The starting design is a 115-residue nanobody that sets all three of its CDR loops against the target, a bacterial polymerase beta nucleotidyltransferase domain-containing protein.

Starting design: QLQLVESGGGLVQAGGSMRLSCAASRNVHYWLVGWHRQAPGKQRELVAKIFLSTTDYADSVKGRFTISRDNTKNTVYLQMNSLKVEDTAVYYCAAERLGSLYDYWGQGTQVTVSS

Target: MNGCPDGARHGLSDDTLKRIQQALAQYPQVEQAVLYGSRAKGTFKPGSDIDLTLRGPMLNFSLLGDIEQSLDDLLLPYEIDLSLYEHLNHAELTAHIDRVGQVIYKRHP

The two are predicted to dock like this:
């Protein structure tokens, strides 16, 4: 059995991922969180940012600010670049996310 | 937190060339990065922007300016050719994360084109 945590592909430990997931779970408007960028591609370096985009039709920028604060309060040793997928408005970026994005959180009813 | 530092400005003769650099404190590959300029008494205007493989330019600089980036150095460049006196301005680098409210600006670098 593989002893490597699921987060090892992204360079993030299972504990780090669980802490992020638990923070996002406080917000029922978040339906999914999708990791993209270098960590999703496996090209990250130890200090690489966490590029994370949130999906959910009820999300807005006020909620984004609240979620950013909750993630900041985790005091993780990473910058988390948070955005709203439905507000990206850029075809090349959405295509990149759709191609390489990895869902790290999904709300289940 | 993102810091942007512009460099490469200075005095150049009309018809000359100059390259500006915008050094970012961390990776900006998935950010919209742009060059803006402000001449004395004028409003700040977008000059060029780059996101992934997409570039866009103001009409006044098309064919003369080229924006590019080196992600291994976290740096975005503006190559300015065939410079004109009207290109004289303070040039600013700005970076924006799409799908969020935040953007970040450098302090600017002066470009002066003499006739």
């Amino acid at each position: 059995m593989n002893g490597c945590p699921d987060g090892a592909r992204h360079g993030l430990s299972d504990d780090t991922l669980k802490r992020i997931q638990q923070a996002l779970a406080q917000y029922p408007q978040v339906e999914q969180a999708v990791l993209y960028g270098s960590r999703a591609k496996g090209t990250f370096k130890p200090g690489s940012d966490i590029d994370l985009t949130l999906r959910g039709p009820m999300l807005n920028f006020s909620l984004l600010g609240d979620i950013e604060q909750s993630l900041d309060d985790l005091l993780l040793p990473y910058e988390i670049d948070l955005s709203l997928y439905e507000h990206l408005n850029h075809a090349e970026l959405t295509a990149h996310i759709d191609r390489v994005g990895q869902v790290i959180y999904k709300r289940h009813p | 937190q993102l810091q942007l530092v512009e460099s490469g400005g200075g005095l150049v003769q009309a018809g000359g060339s100059m390259r500006l650099s915008c050094a970012a404190s961390r990776n900006v590959h998935y950010w919209l990065v742009g060059w803006h300029r402000q001449a004395p008494g004028k409003q700040r205007e977008l000059v060029a922007k780059i996101f992934l493989s997409t570039t866009d330019y103001a009409d006044s600089v098309k064919g003369r300016f080229t924006i590019s980036r080196d992600n291994t150095k976290n740096t975005v460049y503006l190559q300015m050719n065939s410079l004109k006196v009207e290109d004289t301005a303070v040039y600013y680098c700005a970076a924006e994360r799409l799908g969020s409210l935040y953007d970040y600006w450098g302090q600017g670098t002066q470009v002066t084109v003499s006739s």

Every structure here is modelled, and every effect on binding is computed rather than measured. Numbering runs sequentially along each chain and follows no antibody scheme.

In CDR1, Arg26 forms salt bridges with target Asp49 and Asp81, Tyr30 rests against target Tyr36, Gly37 and His96, and Trp31 hydrogen-bonds to target Asp81. In CDR2, Phe51 lies against target His90 and Leu93, while Leu52, Ser53 and Thr54 gather around target Glu92. In CDR3, Arg97 pairs with target Glu68 and Asp81, Leu98 meets target His90 and Leu93, Gly99 bonds backbone to backbone with target Leu84, and Leu101 leans on target Phe61.

Q: Should we expect S100W to leave binding intact, or change it?

A: Change it, and the prediction is much for the worse. Ser100 in CDR3 only grazes target Phe61, Leu64 and Leu82. A large aromatic group might seem to suit those hydrophobic neighbours, yet the mutant has no reliable bound pose. Perhaps there is too little room for tryptophan. Ser100 stays.

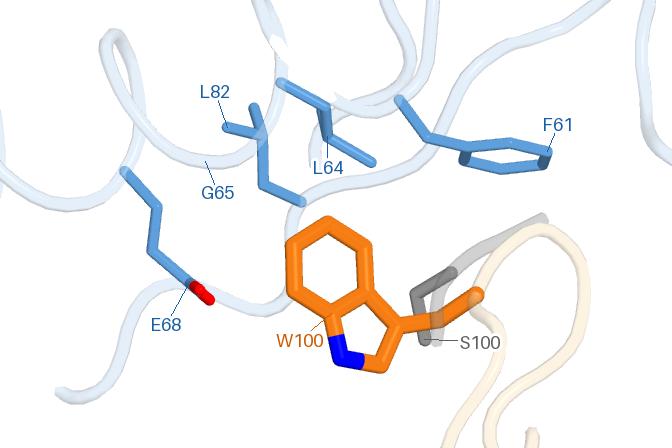
S100W beside target Phe61, Leu64 and Leu82, with the old side chain gray, the new one orange and target residues blue. Throughout, dashed lines are the polar contacts of just the one model drawn; the description keeps to bonds found in a majority of the models.

Q: True or false: Y30V+S53T makes the nanobody a weaker binder.

A: True, it is predicted to be far weaker. Thr53 keeps serine's hydrogen bonds to target Glu92. Val30 still touches target Tyr36 and adds Asp51, but gives up Gly37 and His96. Valine may be too short to span this patch, although the two substitutions are not tested apart. Neither is kept.

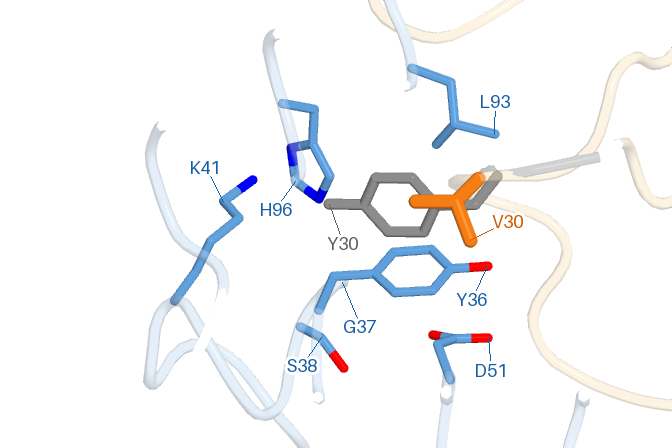
Y30V with target Tyr36, Gly37, Asp51 and His96.

Q: Is F51W expected to increase affinity for the target?

A: No, a decrease is expected. Trp51 keeps phenylalanine's contacts with target His90 and Leu93 and also reaches Glu92. Touching more residues need not mean fitting better, and the larger ring may crowd this part of CDR2 against the target's helix. The starting design remains the best so far.

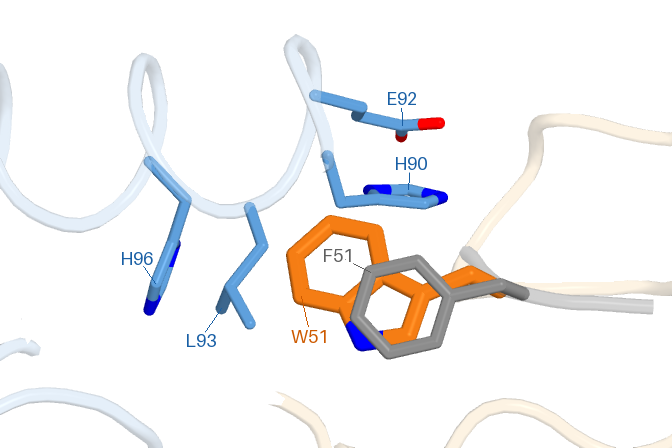
F51W with target His90, Glu92 and Leu93.

Q: Would F51T+G99Q likely compromise the binder's hold on the target?

A: Yes, severely, according to the model, which finds no convincing placement for this mutant. Threonine offers less nonpolar surface than Phe51 presents to target His90 and Leu93. Glutamine adds a side chain where Gly99 brings the CDR3 backbone right up to target Leu84. Either could be responsible, and both are dropped.

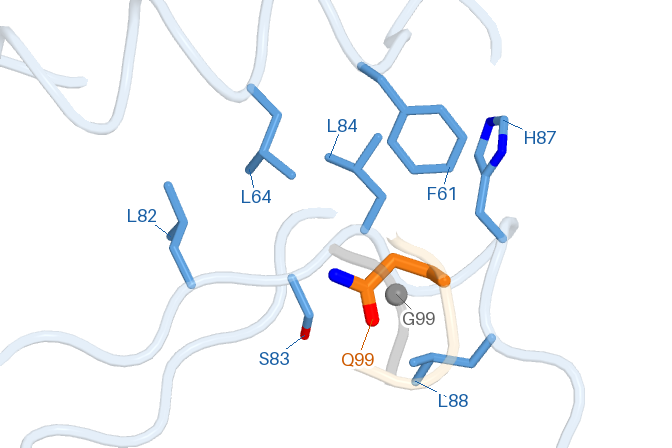
G99Q with target Phe61, Ser83, Leu84 and His87.

Q: How does Y30F affect the thermodynamic favourability of binding?

A: It is predicted to go up. Phe30 retains the contacts with target Tyr36, Gly37 and His96 and adds Asp51 and Leu93, though binder Thr54 loses its hydrogen bond to target Glu92. Only a hydroxyl has been removed, which suggests the ring settles more comfortably without it. This mutant becomes the best design so far.

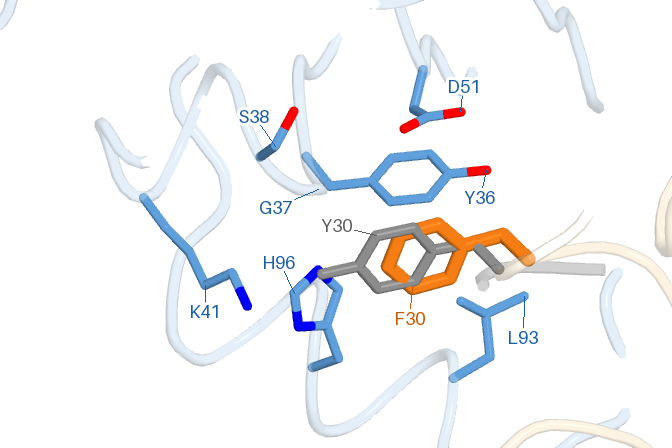
Y30F with target Tyr36, Gly37, Asp51, Leu93 and His96.

Q: In terms of binding, is L52R an improvement or a regression over the best design so far?

A: A large predicted regression. In the Y30F design, binder Leu52 nestles against target Glu92 and Leu93. Arginine could in principle pair with the glutamate, but no dependable complex emerges. The position may need compact hydrophobic packing more than a complementary charge. Leu52 stays.

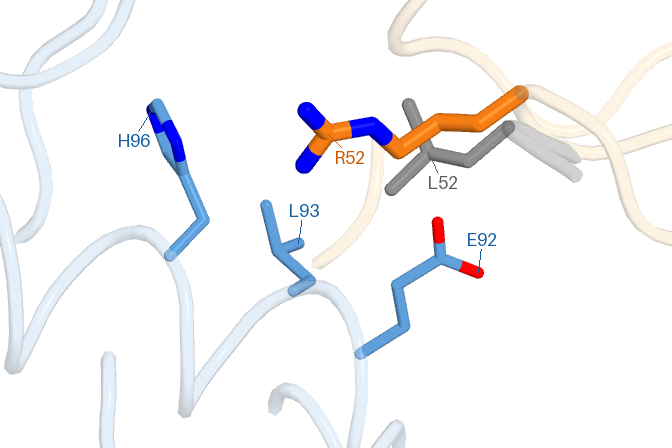
L52R, laid onto the earlier design's pose, with target Glu92, Leu93 and His96.

Q: Should we expect W31K+Y102R to preserve binding, or change it?

A: Change it, with a steep predicted loss. Beforehand, Trp31 presses on target Asp81 and hydrogen-bonds to it, while Tyr102 in CDR3 lies against target Glu68. Positive charges near these acids look attractive on paper, but the mutant cannot be placed with confidence. Losing aromatic packing may outweigh any attraction. We keep Y30F alone.

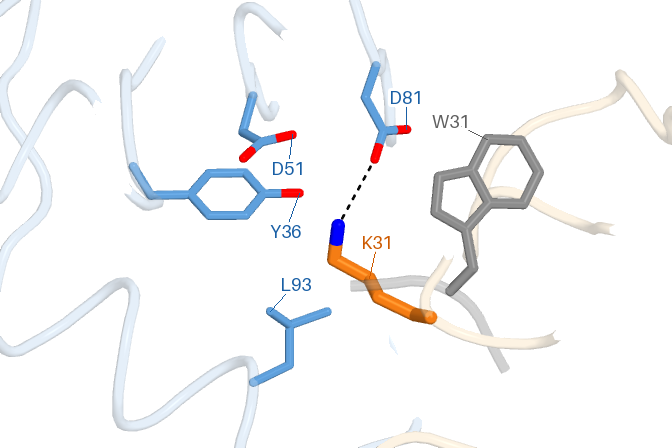
W31K with target Tyr36, Asp51, Asp81 and Leu93.

Q: True or false: W31Y+L98P weakens binding.

A: False; predicted binding barely shifts. Tyr31 reproduces tryptophan's packing and hydrogen bond at target Asp81. Leu98 at this stage touches only target His90, and Pro98 adds Leu88 and Leu93. Meanwhile, binder Arg97 trades target Glu68 and Leu82 for a salt bridge to Asp51 and a hydrogen bond to Tyr36. Gains and losses appear to cancel, and the pair is not carried forward.

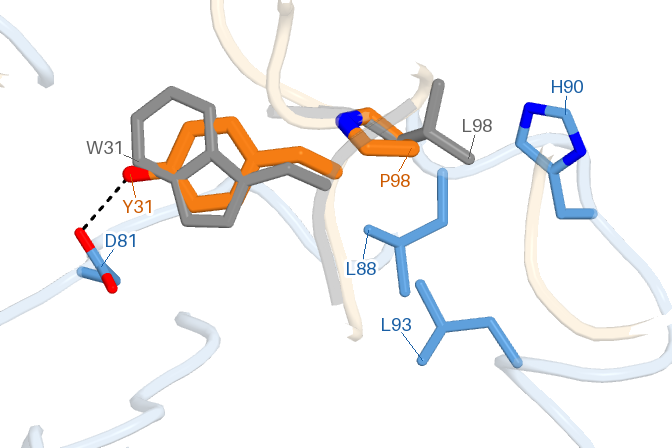
W31Y+L98P with target Asp81, Leu88, His90 and Leu93.

Q: Is F51L expected to raise the binder's affinity?

A: Yes, an increase is expected. Leu51 covers target His90 and Leu93, as phenylalanine does. The gains appear elsewhere: binder Thr54 now hydrogen-bonds to target Glu92 through both backbone and side chain, and binder Leu98 reaches target Leu88. Given tryptophan's poorer showing, a medium-sized hydrophobic residue plausibly lets CDR2 seat better. F51L joins Y30F in the best design so far.

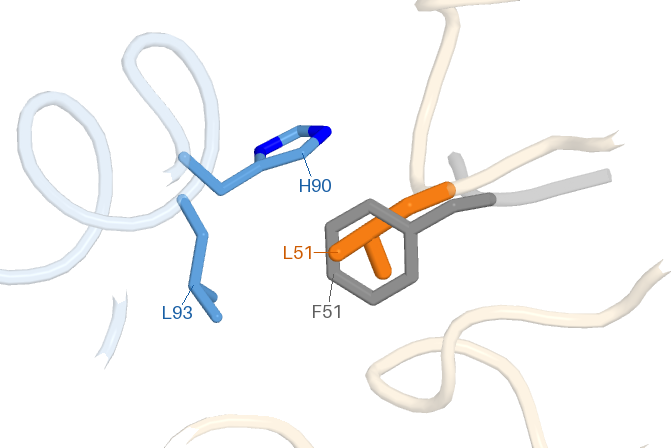
F51L with target His90 and Leu93.

Q: Would W31Y+Y102P likely loosen the binder's hold?

A: Yes, the modelled hold is weaker. Tyr31 keeps the hydrogen bond to target Asp81 but loses the packing. Pro102 abandons target Glu68, which Tyr102 both touches and hydrogen-bonds in the best design so far. Binder Arg97 again swaps target Glu68 for Asp51 and loses its bond to the Leu82 backbone, while binder Ser100 picks up target Leu82 and Ser83. Proline may be reshaping CDR3, but its effect is not isolated. Both substitutions are set aside.

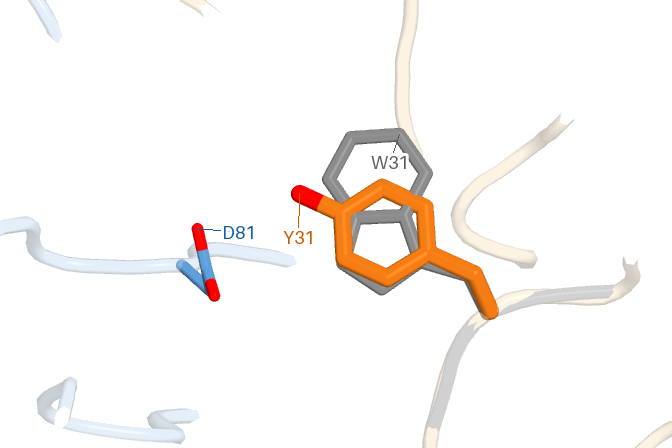
W31Y with target Asp81.

Q: What does F30M+S53N do to the thermodynamic favourability of binding?

A: As computed, it is essentially unaffected. Met30 meets the same target residues as Phe30, namely Tyr36, Gly37, Asp51 and His96. Asn53 preserves the hydrogen bonds to target Glu92, and binder Leu98 regains target Leu93. Position 30 thus seems to need nonpolar reach more than a ring as such. We stay with Y30F+F51L.

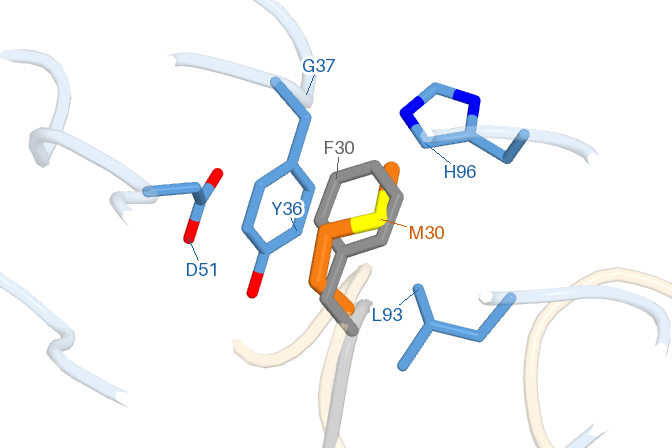
F30M with target Tyr36, Gly37, Asp51 and His96.

Q: For binding, is Y102S+D103Y an improvement or a regression over the best design so far?

A: A predicted improvement. Ser102 merely brushes target Glu68, giving up tyrosine's hydrogen bond and packing, and position 103 makes no lasting target contact as either aspartate or tyrosine. The contacts do not explain the gain. Removing a negative charge near an acidic surface might help, but that is conjecture. Both substitutions are carried forward.

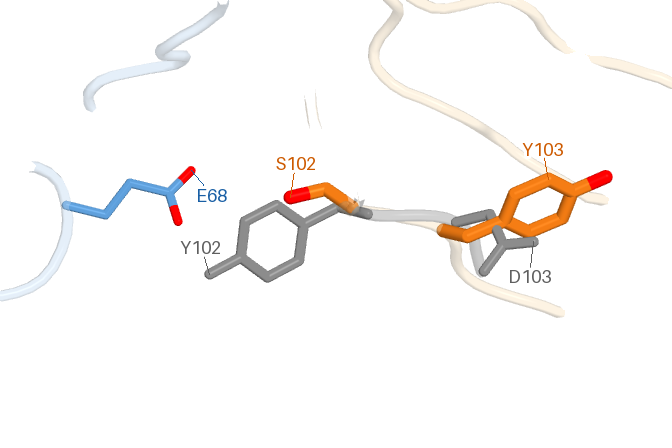
Y102S+D103Y with target Glu68.

Q: Should we expect G99N to leave binding as it is, or change it?

A: Change it, with a large predicted drop. Asn99 touches target Phe61 and Ser83 and hydrogen-bonds to the backbone of Leu84 and His87, but glycine's direct backbone pairing with Leu84 is gone. Although binder Phe30 gains target Leu93, binder Arg26, Leu51 and Arg97 lose packing against target Glu79, Leu93 and Leu82 respectively. A side chain here seems to disturb the fit across the interface. Gly99 stays.

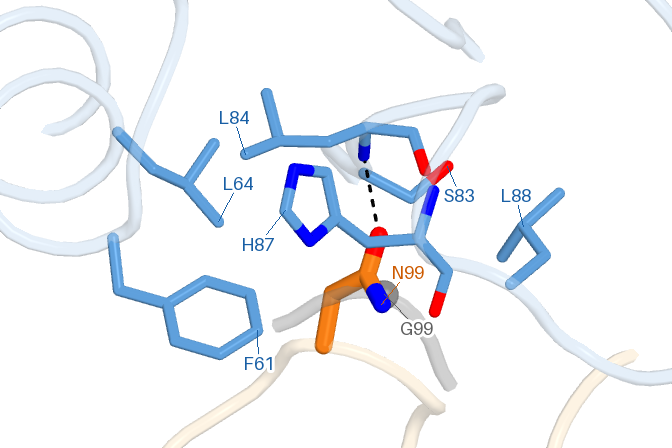
G99N with target Phe61, Ser83, Leu84 and His87.

Q: True or false: W31K on its own makes a weaker binder.

A: True, and by a wide predicted margin. Trp31's packing and hydrogen bond at target Asp81 give way to a model with no trustworthy pose, so this substitution is damaging even without Y102R. A flexible, charged chain apparently cannot stand in for a broad ring that donates a hydrogen bond. Trp31 stays.

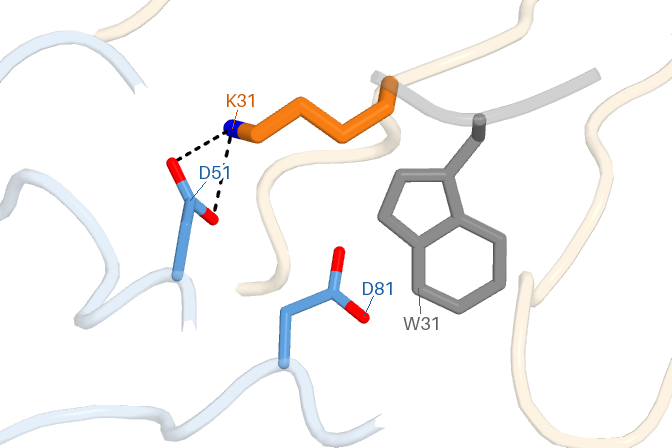
W31K with target Asp51 and Asp81.

Q: Is L52N+G99I expected to increase affinity?

A: No, a large decrease is expected, and the bound arrangement becomes uncertain. Asparagine puts a polar group where binder Leu52 meets target Glu92 and Leu93, while isoleucine adds branched bulk at the backbone pairing with target Leu84. Earlier single substitutions show that both positions are sensitive, so neither can take sole blame. Neither substitution is kept.

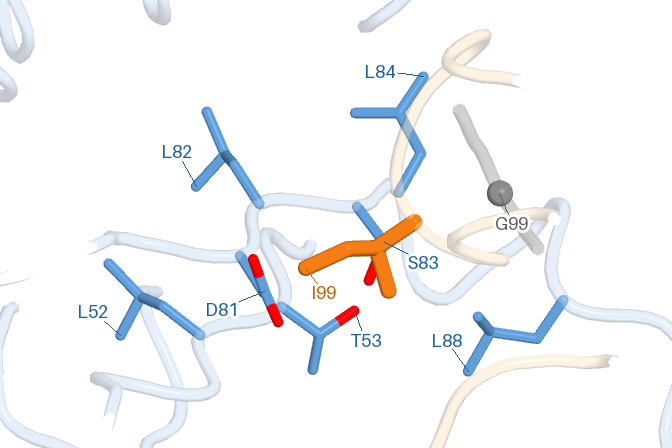
G99I, laid onto the earlier design's pose, with target Leu82, Ser83, Leu84 and Leu88.

Q: Would L98S+L101M likely compromise the binder's grip?

A: Yes, a weaker grip is predicted. Ser98 exchanges leucine's packing against target Leu88 and His90 for a hydrogen bond to the backbone of target Asn89. Met101 still leans on target Phe61, and binder Arg26 gains a salt bridge to target Glu79. The new polar contacts may not repay the lost hydrophobic cover, though methionine could also contribute. The pair is dropped.

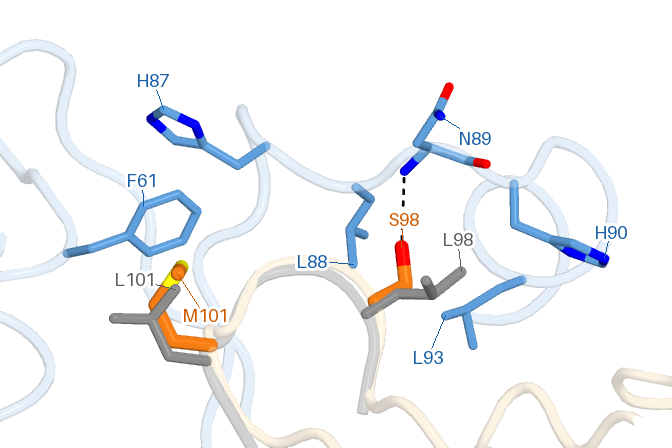
L98S+L101M with target Phe61, Leu88, Asn89 and His90.

The best design overall is Y30F+F51L+Y102S+D103Y. Its interface is modelled with confidence, and it is predicted to bind far better than the start.

Final design: QLQLVESGGGLVQAGGSMRLSCAASRNVHFWLVGWHRQAPGKQRELVAKILLSTTDYADSVKGRFTISRDNTKNTVYLQMNSLKVEDTAVYYCAAERLGSLSYYWGQGTQVTVSS

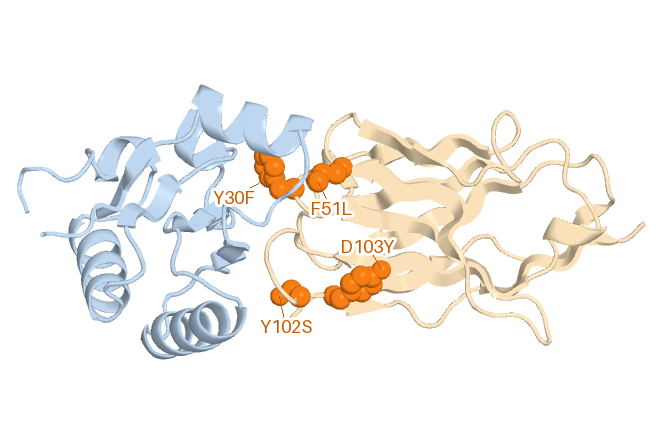
The final complex, with the target pale blue, the binder pale orange and the side chains that differ from the start as orange spheres.

What does this target want from a binder? The predictions favour well-sized nonpolar side chains. At binder position 30, that means phenylalanine, or perhaps methionine, spanning target Tyr36, Gly37, Asp51 and His96. At 51 and 52, it means leucines beside target His90, Glu92 and Leu93. The favoured design also keeps hydrophobic residues at 98, against target Leu88 and His90, and at 101, against target Phe61.

Polar contacts carry the rest. The models favour an aromatic hydrogen-bond donor at binder position 31 for target Asp81, and glycine at 99 for backbone pairing with target Leu84. Small polar residues at 53 and 54 hold target Glu92, while binder Arg26 and Arg97, never substituted here, engage target Asp49, Glu68 and Asp81. Binder Ser102 and Tyr103 are favoured as a pair, for reasons that remain unclear.

The predictions argue against any side chain at 99, tryptophan at 51 or 100, and probably short side chains such as valine at 30 or serine at 98. They also discourage placing a positive charge at 31 or 52 simply because a target acid lies nearby.